The target is a DUF3781 domain-containing protein from Enterococcus, and the sequence here may be just one domain of it. The site is a face of beta strands with its adjoining loops and a neighbouring helix, rich in lysine and arginine.

Target sequence: MLKKISEKIGYTKLVYDRVSKKLRTNYTKKQIEELVEAILNDNQTKLSRVGKNYYLWHSEKHIQLTINASSYRLITADRQEKIPISKKSAKS

The starting design is a 77-residue helical minibinder: QNFPDFDFAEFAEDISELVEDDAYALFAHQYPMMEQKEGSDEIIEAFFRYLEGQDLSPTARRVLRRFRREVERKRAQ

A model of the two together, with the target as the first chain:
Amino acid sequence: MLKKISEKIGYTKLVYDRVSKKLRTNYTKKQIEELVEAILNDNQTKLSRVGKNYYLWHSEKHIQLTINASSYRLITADRQEKIPISKKSAKS
Amino acid sequence: QNFPDFDFAEFAEDISELVEDDAYALFAHQYPMMEQKEGSDEIIEAFFRYLEGQDLSPTARRVLRRFRREVERKRAQ
């Protein structure tokens, strides 16, 4: 599945600025595409599908990528240090 | 009120520039991130209130209404 995503992935004009902002970096377009490709080509990367999106989590880089599963366009990236916290009934 | 790494105005601009499918994908990503925070109900209410008040593209407003209906249906259970 990661190979299919790598072959089909697309980028919008605004996603480059969004990714640089979310990761708190000044990456160029090329650097962002190289980062995304490195994550997609790494056997360590964990793939999940949650509703509309594929999520790619790379534990060593501490990065999560969000990809629209229908269009294969990169939607955003986020730093991810810890296991996602599920909703807790104690908050209801 | 905004949370530290999320700018509502920037989100509104982003969804207005995206085609419907990708705008929905961005909403579907962002909503769970807000849901995980302490004080999530206030943050989510402020988020939807802010977006309802913006001059969104017709496509982005349709996505907002669709997504908001899904969220309200889920909460009503």

Nothing here is measured in a lab: the structures are computed, and each effect is called from a model's assessment of the predicted interface. At the start, the binder's first helix lies against the target helix carrying Leu14, Arg18 and Lys21, while its second helix runs across the strands. Each candidate is made from the running best and compared with it.

The glutamine 36 to valine variant is set against the starting design, and its predicted binding is far inferior. The binder's Gln36, in the second helix, has no steady contact with the target, yet with valine the model cannot place the binder confidently. The contacts don't explain this. Valine branches close to the backbone and is less at home in a helix, so the effect may be on the binder's own shape.

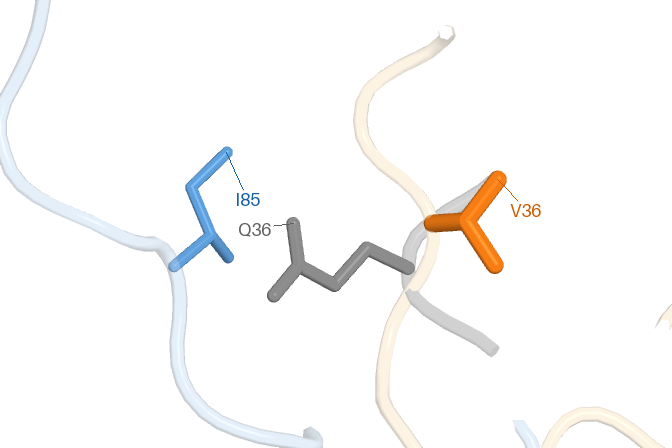
Glutamine 36 to valine, overlaid on the earlier pose near target Ile85, with the old side chain gray, the new one orange and target residues blue. Dashes in these pictures mark polar contacts in a single prediction; only those that persist from model to model count as bonds in the text.

Aspartate 22 to threonine is predicted to impair binding severely. Early in the second helix, the binder's Asp22 hydrogen bonds to target Asn68 and Ser71, rests against Arg73 and Ile75, and forms a salt bridge with Arg73. The threonine variant has no reliable pose. A hydroxyl can still hydrogen bond but cannot pair charges with arginine, which suggests that this spot needs the carboxylate.

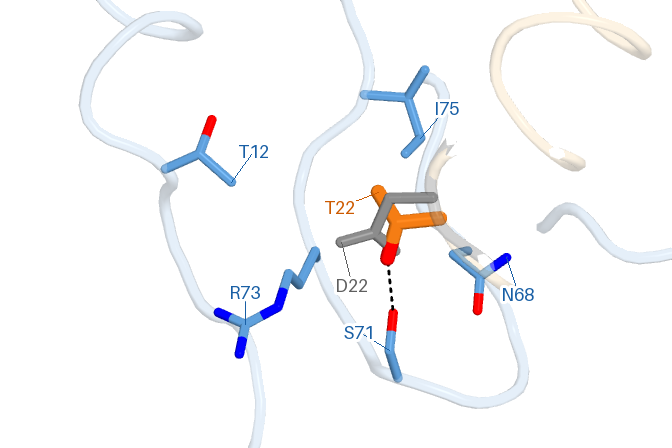
Aspartate 22 to threonine, with target Thr12, Asn68, Ser71, Arg73 and Ile75.

Next is histidine 29 to asparagine, and the computed verdict is a loss. From the middle of the second helix, the binder's His29 hydrogen bonds to Thr66 and Asp78 on the target's strands and packs against Thr66 and Thr76. The smaller asparagine keeps only the Thr66 interactions. The shorter reach may be what costs it in this design.

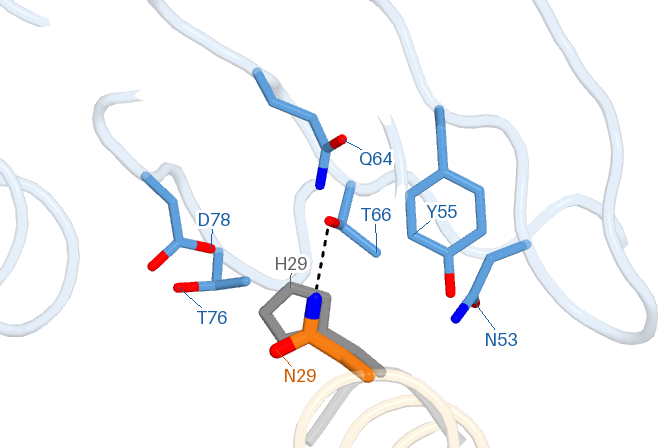
Histidine 29 to asparagine, with target Thr66, Thr76, Asp78 and their neighbours.

Introducing glutamate 17 to lysine into the binder raises its predicted affinity. This position in the first helix only grazes target Leu14, before and after, so the contacts offer no explanation. One possibility is that an acid is unwelcome so close to the binder's own Glu13, Asp14 and Asp21. Lys17 is carried forward.

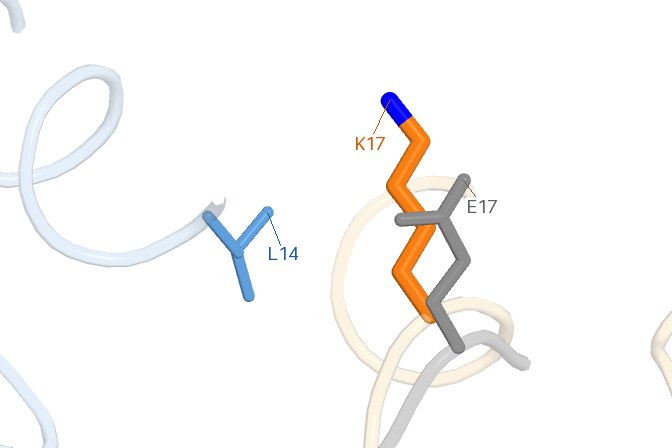
Glutamate 17 to lysine, beside target Leu14.

If you change serine 40 to alanine, modelled binding goes up. Neither residue makes steady contact with the target from this position in the third helix. Elsewhere, though, the binder's Glu10 gains salt bridges to target Arg18 and Lys22. Alanine favors helices, so it may steady the fold and adjust how the first helix sits. Ala40 joins the running best.

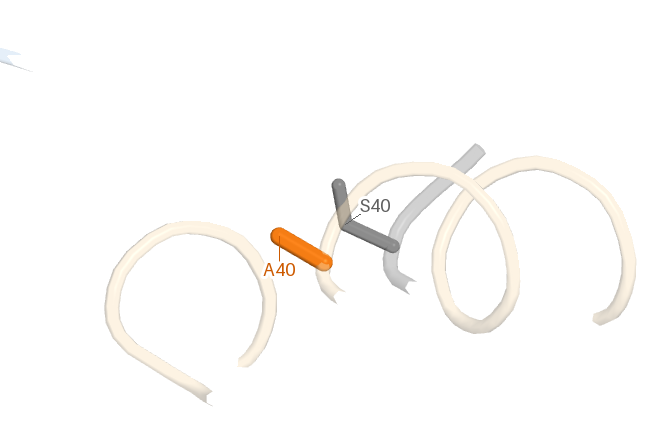
Serine 40 to alanine, with no target residue close enough to draw.

The alanine 25 to tyrosine variant is set against the running best, and its predicted binding is much poorer. The binder's Ala25, in the second helix, nestles among target Lys52, Asn68 and Ile75, and its backbone hydrogen bonds to Asn53. With tyrosine, no convincing complex emerges. The likely reading is that a methyl group fills the available space, and a ring holds the helix off the surface.

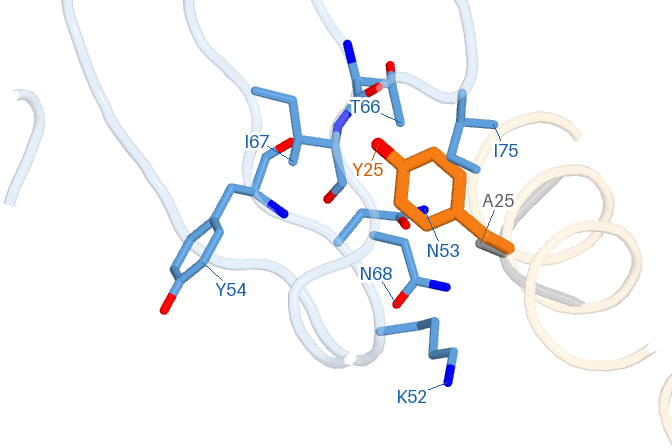
Alanine 25 to tyrosine, overlaid on the earlier pose among target residues including Lys52, Asn53, Asn68 and Ile75.

Proline 32 to phenylalanine is predicted to improve binding. The proline, late in the binder's second helix, has no lasting contact with the target, whereas phenylalanine reaches Val50, Tyr55 and Pro84. The binder's Asp14 also picks up a salt bridge to target Lys21. An aromatic ring suits that hydrophobic patch, and removing proline restores a backbone NH to the helix, so both packing and helix stability may contribute. Phe32 is kept.

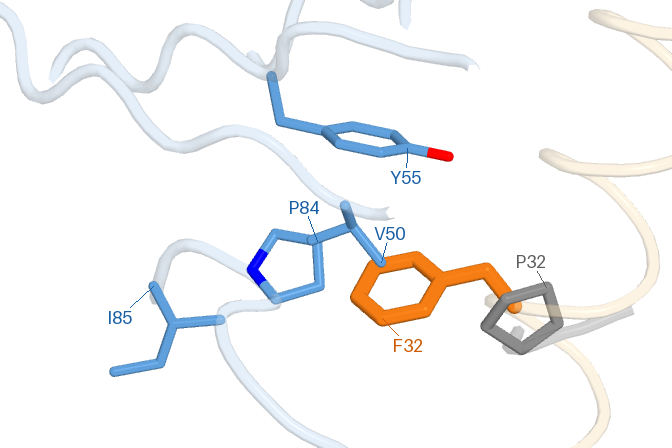
Proline 32 to phenylalanine, with target Val50, Tyr55, Pro84 and Ile85.

The next candidate combines glutamate 10 to leucine, lysine 17 to arginine and tyrosine 24 to glutamine, and the computed verdict is a gain. In the binder's first helix, Leu10 still packs against target Lys21 but gives up glutamate's salt bridge to it, and Arg17 lies on target Leu14 as the lysine does. In the second helix, Gln24 takes over tyrosine's contact with target Lys52. The bridge from the binder's Asp14 to Lys21 also disappears.

The contacts don't account for the gain, and no single substitution can take the credit. Charge pairing with Lys21 does seem dispensable, and leucine can still lie along the hydrocarbon part of that lysine. All three substitutions go forward.

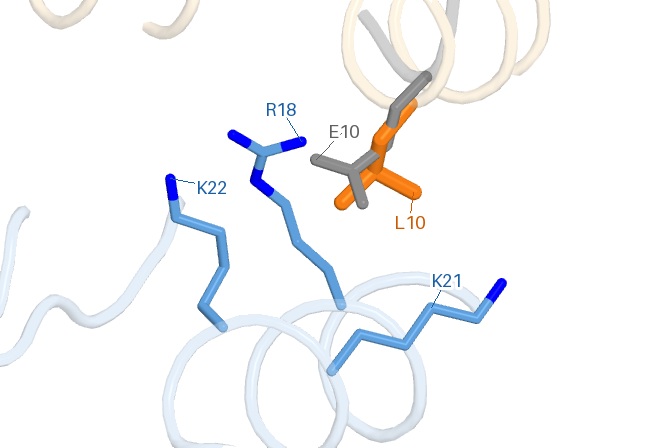
Glutamate 10 to leucine, with target Arg18, Lys21 and Lys22.

Introducing methionine 33 to serine sharply lowers the predicted affinity. The binder's Met33, in the second helix, only brushes target Gln64 and Gln80, and serine holds no steady contact at all. Farther along the interface, target Lys52 loses both its salt bridge with the binder's Asp21 and its packing with Ala25. So large an effect from so light a contact suggests that methionine helps support or seat the helix, which a small polar residue does poorly.

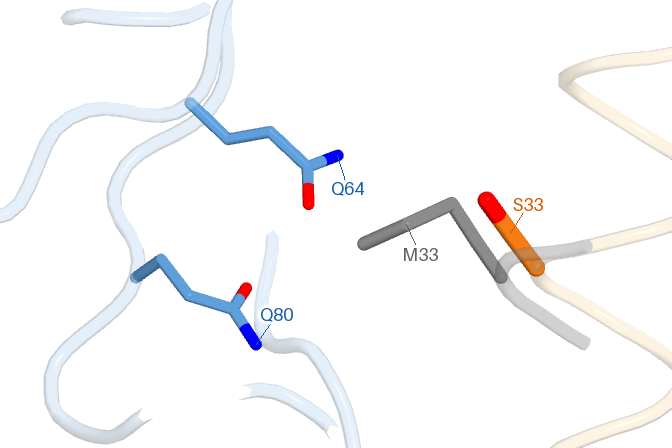
Methionine 33 to serine, with target Gln64 and Gln80.

If you change aspartate 14 to phenylalanine, arginine 17 to serine and aspartate 21 to arginine together, modelled binding falls a long way. In the running best, the binder's Asp14 pairs with target Arg18, and both it and Arg17 touch Leu14. Asp21, at the start of the second helix, forms salt bridges with target Lys52 and Arg73 and hydrogen bonds to Asn68 and Ser70.

The variant cannot be docked with confidence. Removing two acids and putting an arginine opposite positive charges is a plausible cause, though the blame can't be divided among the three substitutions.

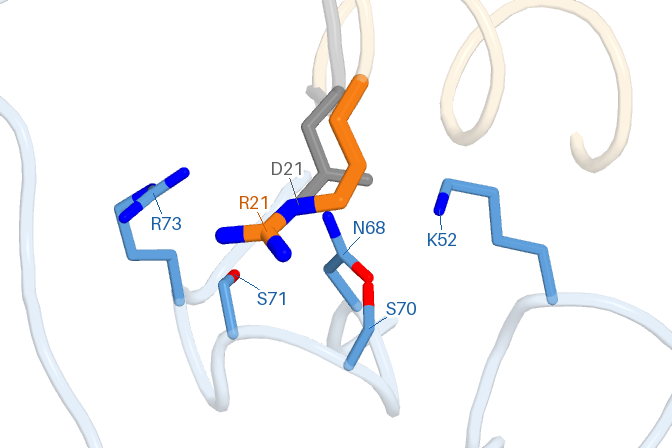
Aspartate 21 to arginine, overlaid on the earlier pose with target Lys52, Asn68, Ser70, Ser71 and Arg73.

The glutamine 24 to phenylalanine variant is compared with the running best, and its predicted binding is far weaker. The binder's Gln24 leans on target Lys52, and with phenylalanine the pose becomes uncertain. Ring size alone is a poor explanation, because earlier designs carry tyrosine here. Glutamine and tyrosine both have polar tips, which may matter beside the lysine, although tyrosine appears only in different backgrounds.

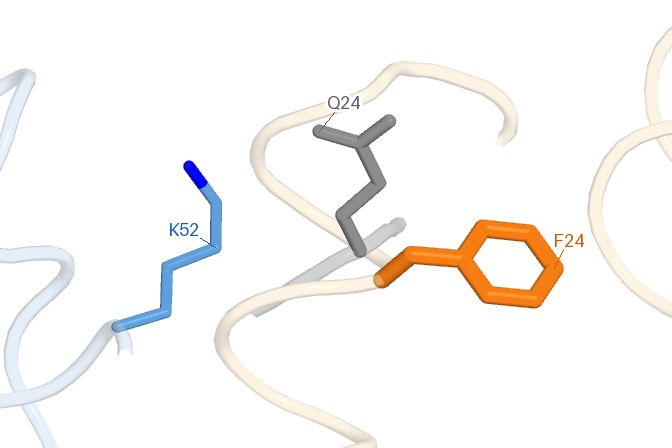
Glutamine 24 to phenylalanine, overlaid on the earlier pose beside target Lys52.

Together, glutamate 13 to serine, leucine 26 to aspartate and phenylalanine 32 to valine are expected to do great harm to binding. The binder's Glu13 just skims target Lys21, but Leu26 packs against Arg18 and Ile75, and Phe32 covers Val50, Tyr55, Pro84 and Ile85. The model finds no dependable pose for the variant. Aspartate would put a charge against Ile75, and valine is probably too short to span the hydrophobic patch. Either could matter, but none of the three is tested alone.

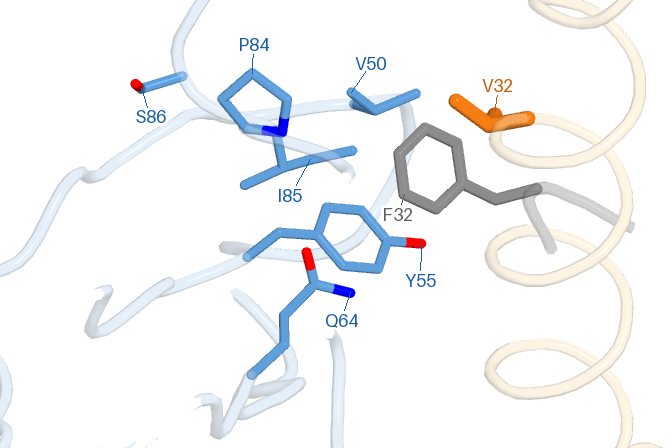
Phenylalanine 32 to valine, with target Val50, Tyr55, Gln64, Pro84, Ile85 and Ser86.

For arginine 17 to tyrosine, the computed verdict is neutral. Both side chains pack against target Leu14, one with its long stem and the other with its ring. A positive charge therefore seems unnecessary at this binder position, which fits the idea that the earlier gain comes from removing glutamate. The running best keeps Arg17.

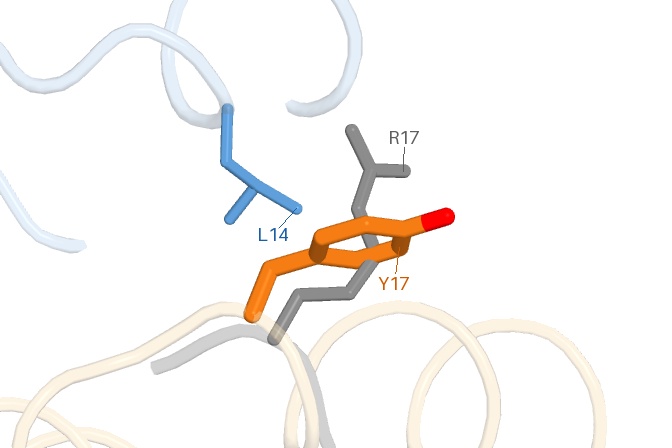
Arginine 17 to tyrosine, beside target Leu14.

Introducing alanine 25 to asparagine lowers the predicted affinity. Asparagine keeps alanine's packing with target Asn68 and Ile75 and the backbone bond to Asn53, and adds hydrogen bonds to Asn53 and the Lys52 backbone. The binder's His29 gains one to target Tyr55 as well. However, the binder's Asp21 loses its Lys52 salt bridge and its backbone bond to Asn68, and Gln24 comes off Lys52. The larger side chain appears to displace its neighbours, at a cost the new bonds don't repay.

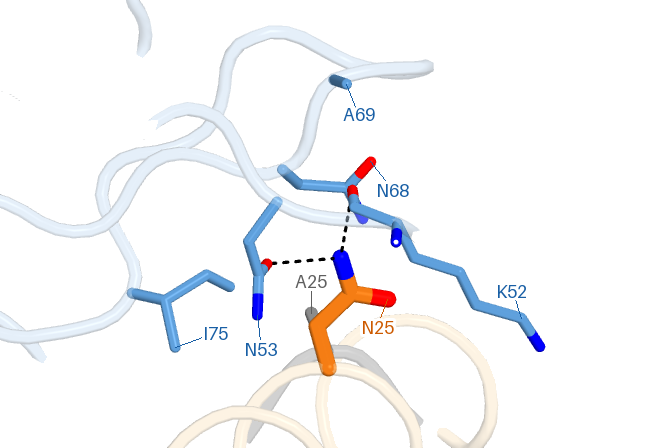
Alanine 25 to asparagine, with target Lys52, Asn53, Asn68, Ala69 and Ile75.

If you make histidine 29 to asparagine again, now in the running best, modelled binding stays about where it is. As before, asparagine holds on to target Thr66 and loses Thr76 and Asp78. This time the binder's Met33 gains packing against Asp78. That might compensate, or the stronger interface may simply depend less on histidine. The same substitution can evidently fare differently in different backgrounds. His29 stays.

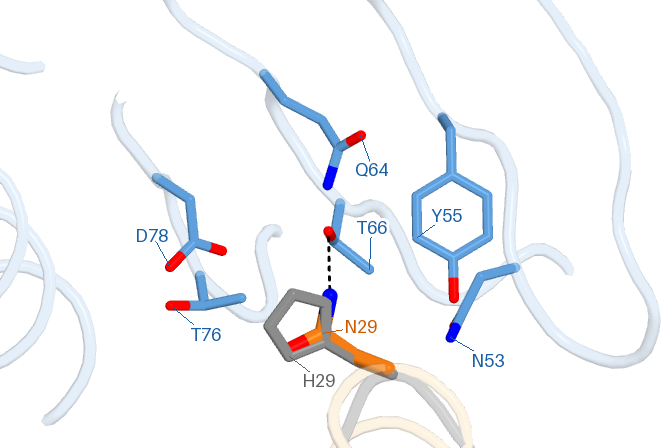
Histidine 29 to asparagine in the later design, with target Thr66, Thr76, Asp78 and their neighbours.

The alanine 25 to isoleucine variant is set against the running best, and its predicted binding is inferior. Isoleucine retains alanine's contacts and adds packing on target Asn53, while the binder's His29 reaches target Tyr55 and its Gln36 reaches Pro84. But Asp21 and Gln24 lose the same contacts as with asparagine. Since polar, aliphatic and aromatic replacements all fare worse than alanine, size is the likeliest problem.

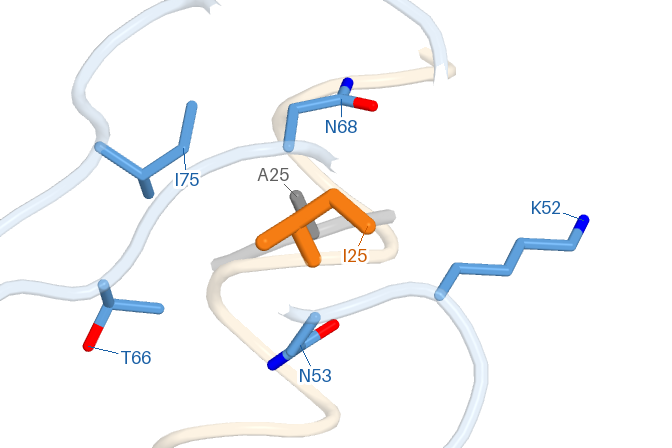
Alanine 25 to isoleucine, with target Lys52, Asn53, Thr66, Asn68 and Ile75.

The best design overall is the one from the eighth candidate, carrying Leu10, Arg17, Gln24, Phe32 and Ala40. Its modelled interface is confident, and it is predicted to bind far better than the start.

Final sequence: QNFPDFDFALFAEDISRLVEDDAQALFAHQYFMMEQKEGADEIIEAFFRYLEGQDLSPTARRVLRRFRREVERKRAQ

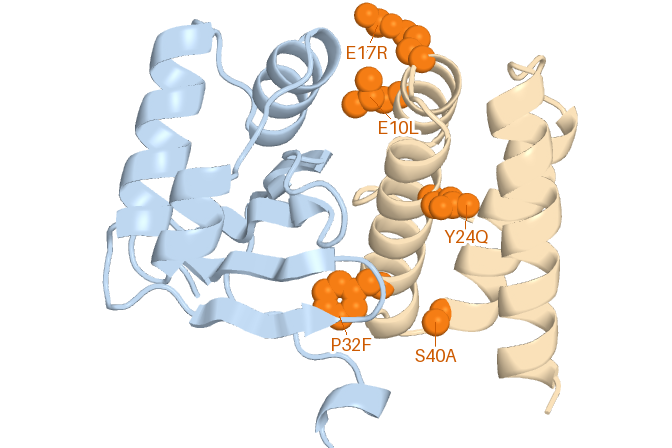
The final complex, with the target pale blue, the binder pale orange and the side chains that differ from the start shown as orange spheres.

For this target, the predictions favor a binder whose second helix lies close against the strands, with acids at one end and an aromatic ring at the other. Asp22 pairs with target Arg73 and has the clearest individual support. Asp21 faces Lys52 and Arg73, Asp14 faces Arg18, and Leu26 covers Ile75, though these three are changed only in combinations. Position 25 needs to stay as small as alanine, and position 32 does well with phenylalanine against target Val50, Tyr55, Pro84 and Ile85.

Around that core, the predictions favor methionine at binder position 33, glutamine at 24, alanine at 40, and a hydrogen-bonding residue at 29 facing target Thr66, where histidine is the safer choice. Position 17 accepts lysine, arginine or tyrosine beside target Leu14. They argue against removing or reversing the central acids, adding bulk at 25, or using phenylalanine at 24, serine at 33 or valine at 36. The last two touch the target little or not at all, so a lightly contacting position is not necessarily free to change.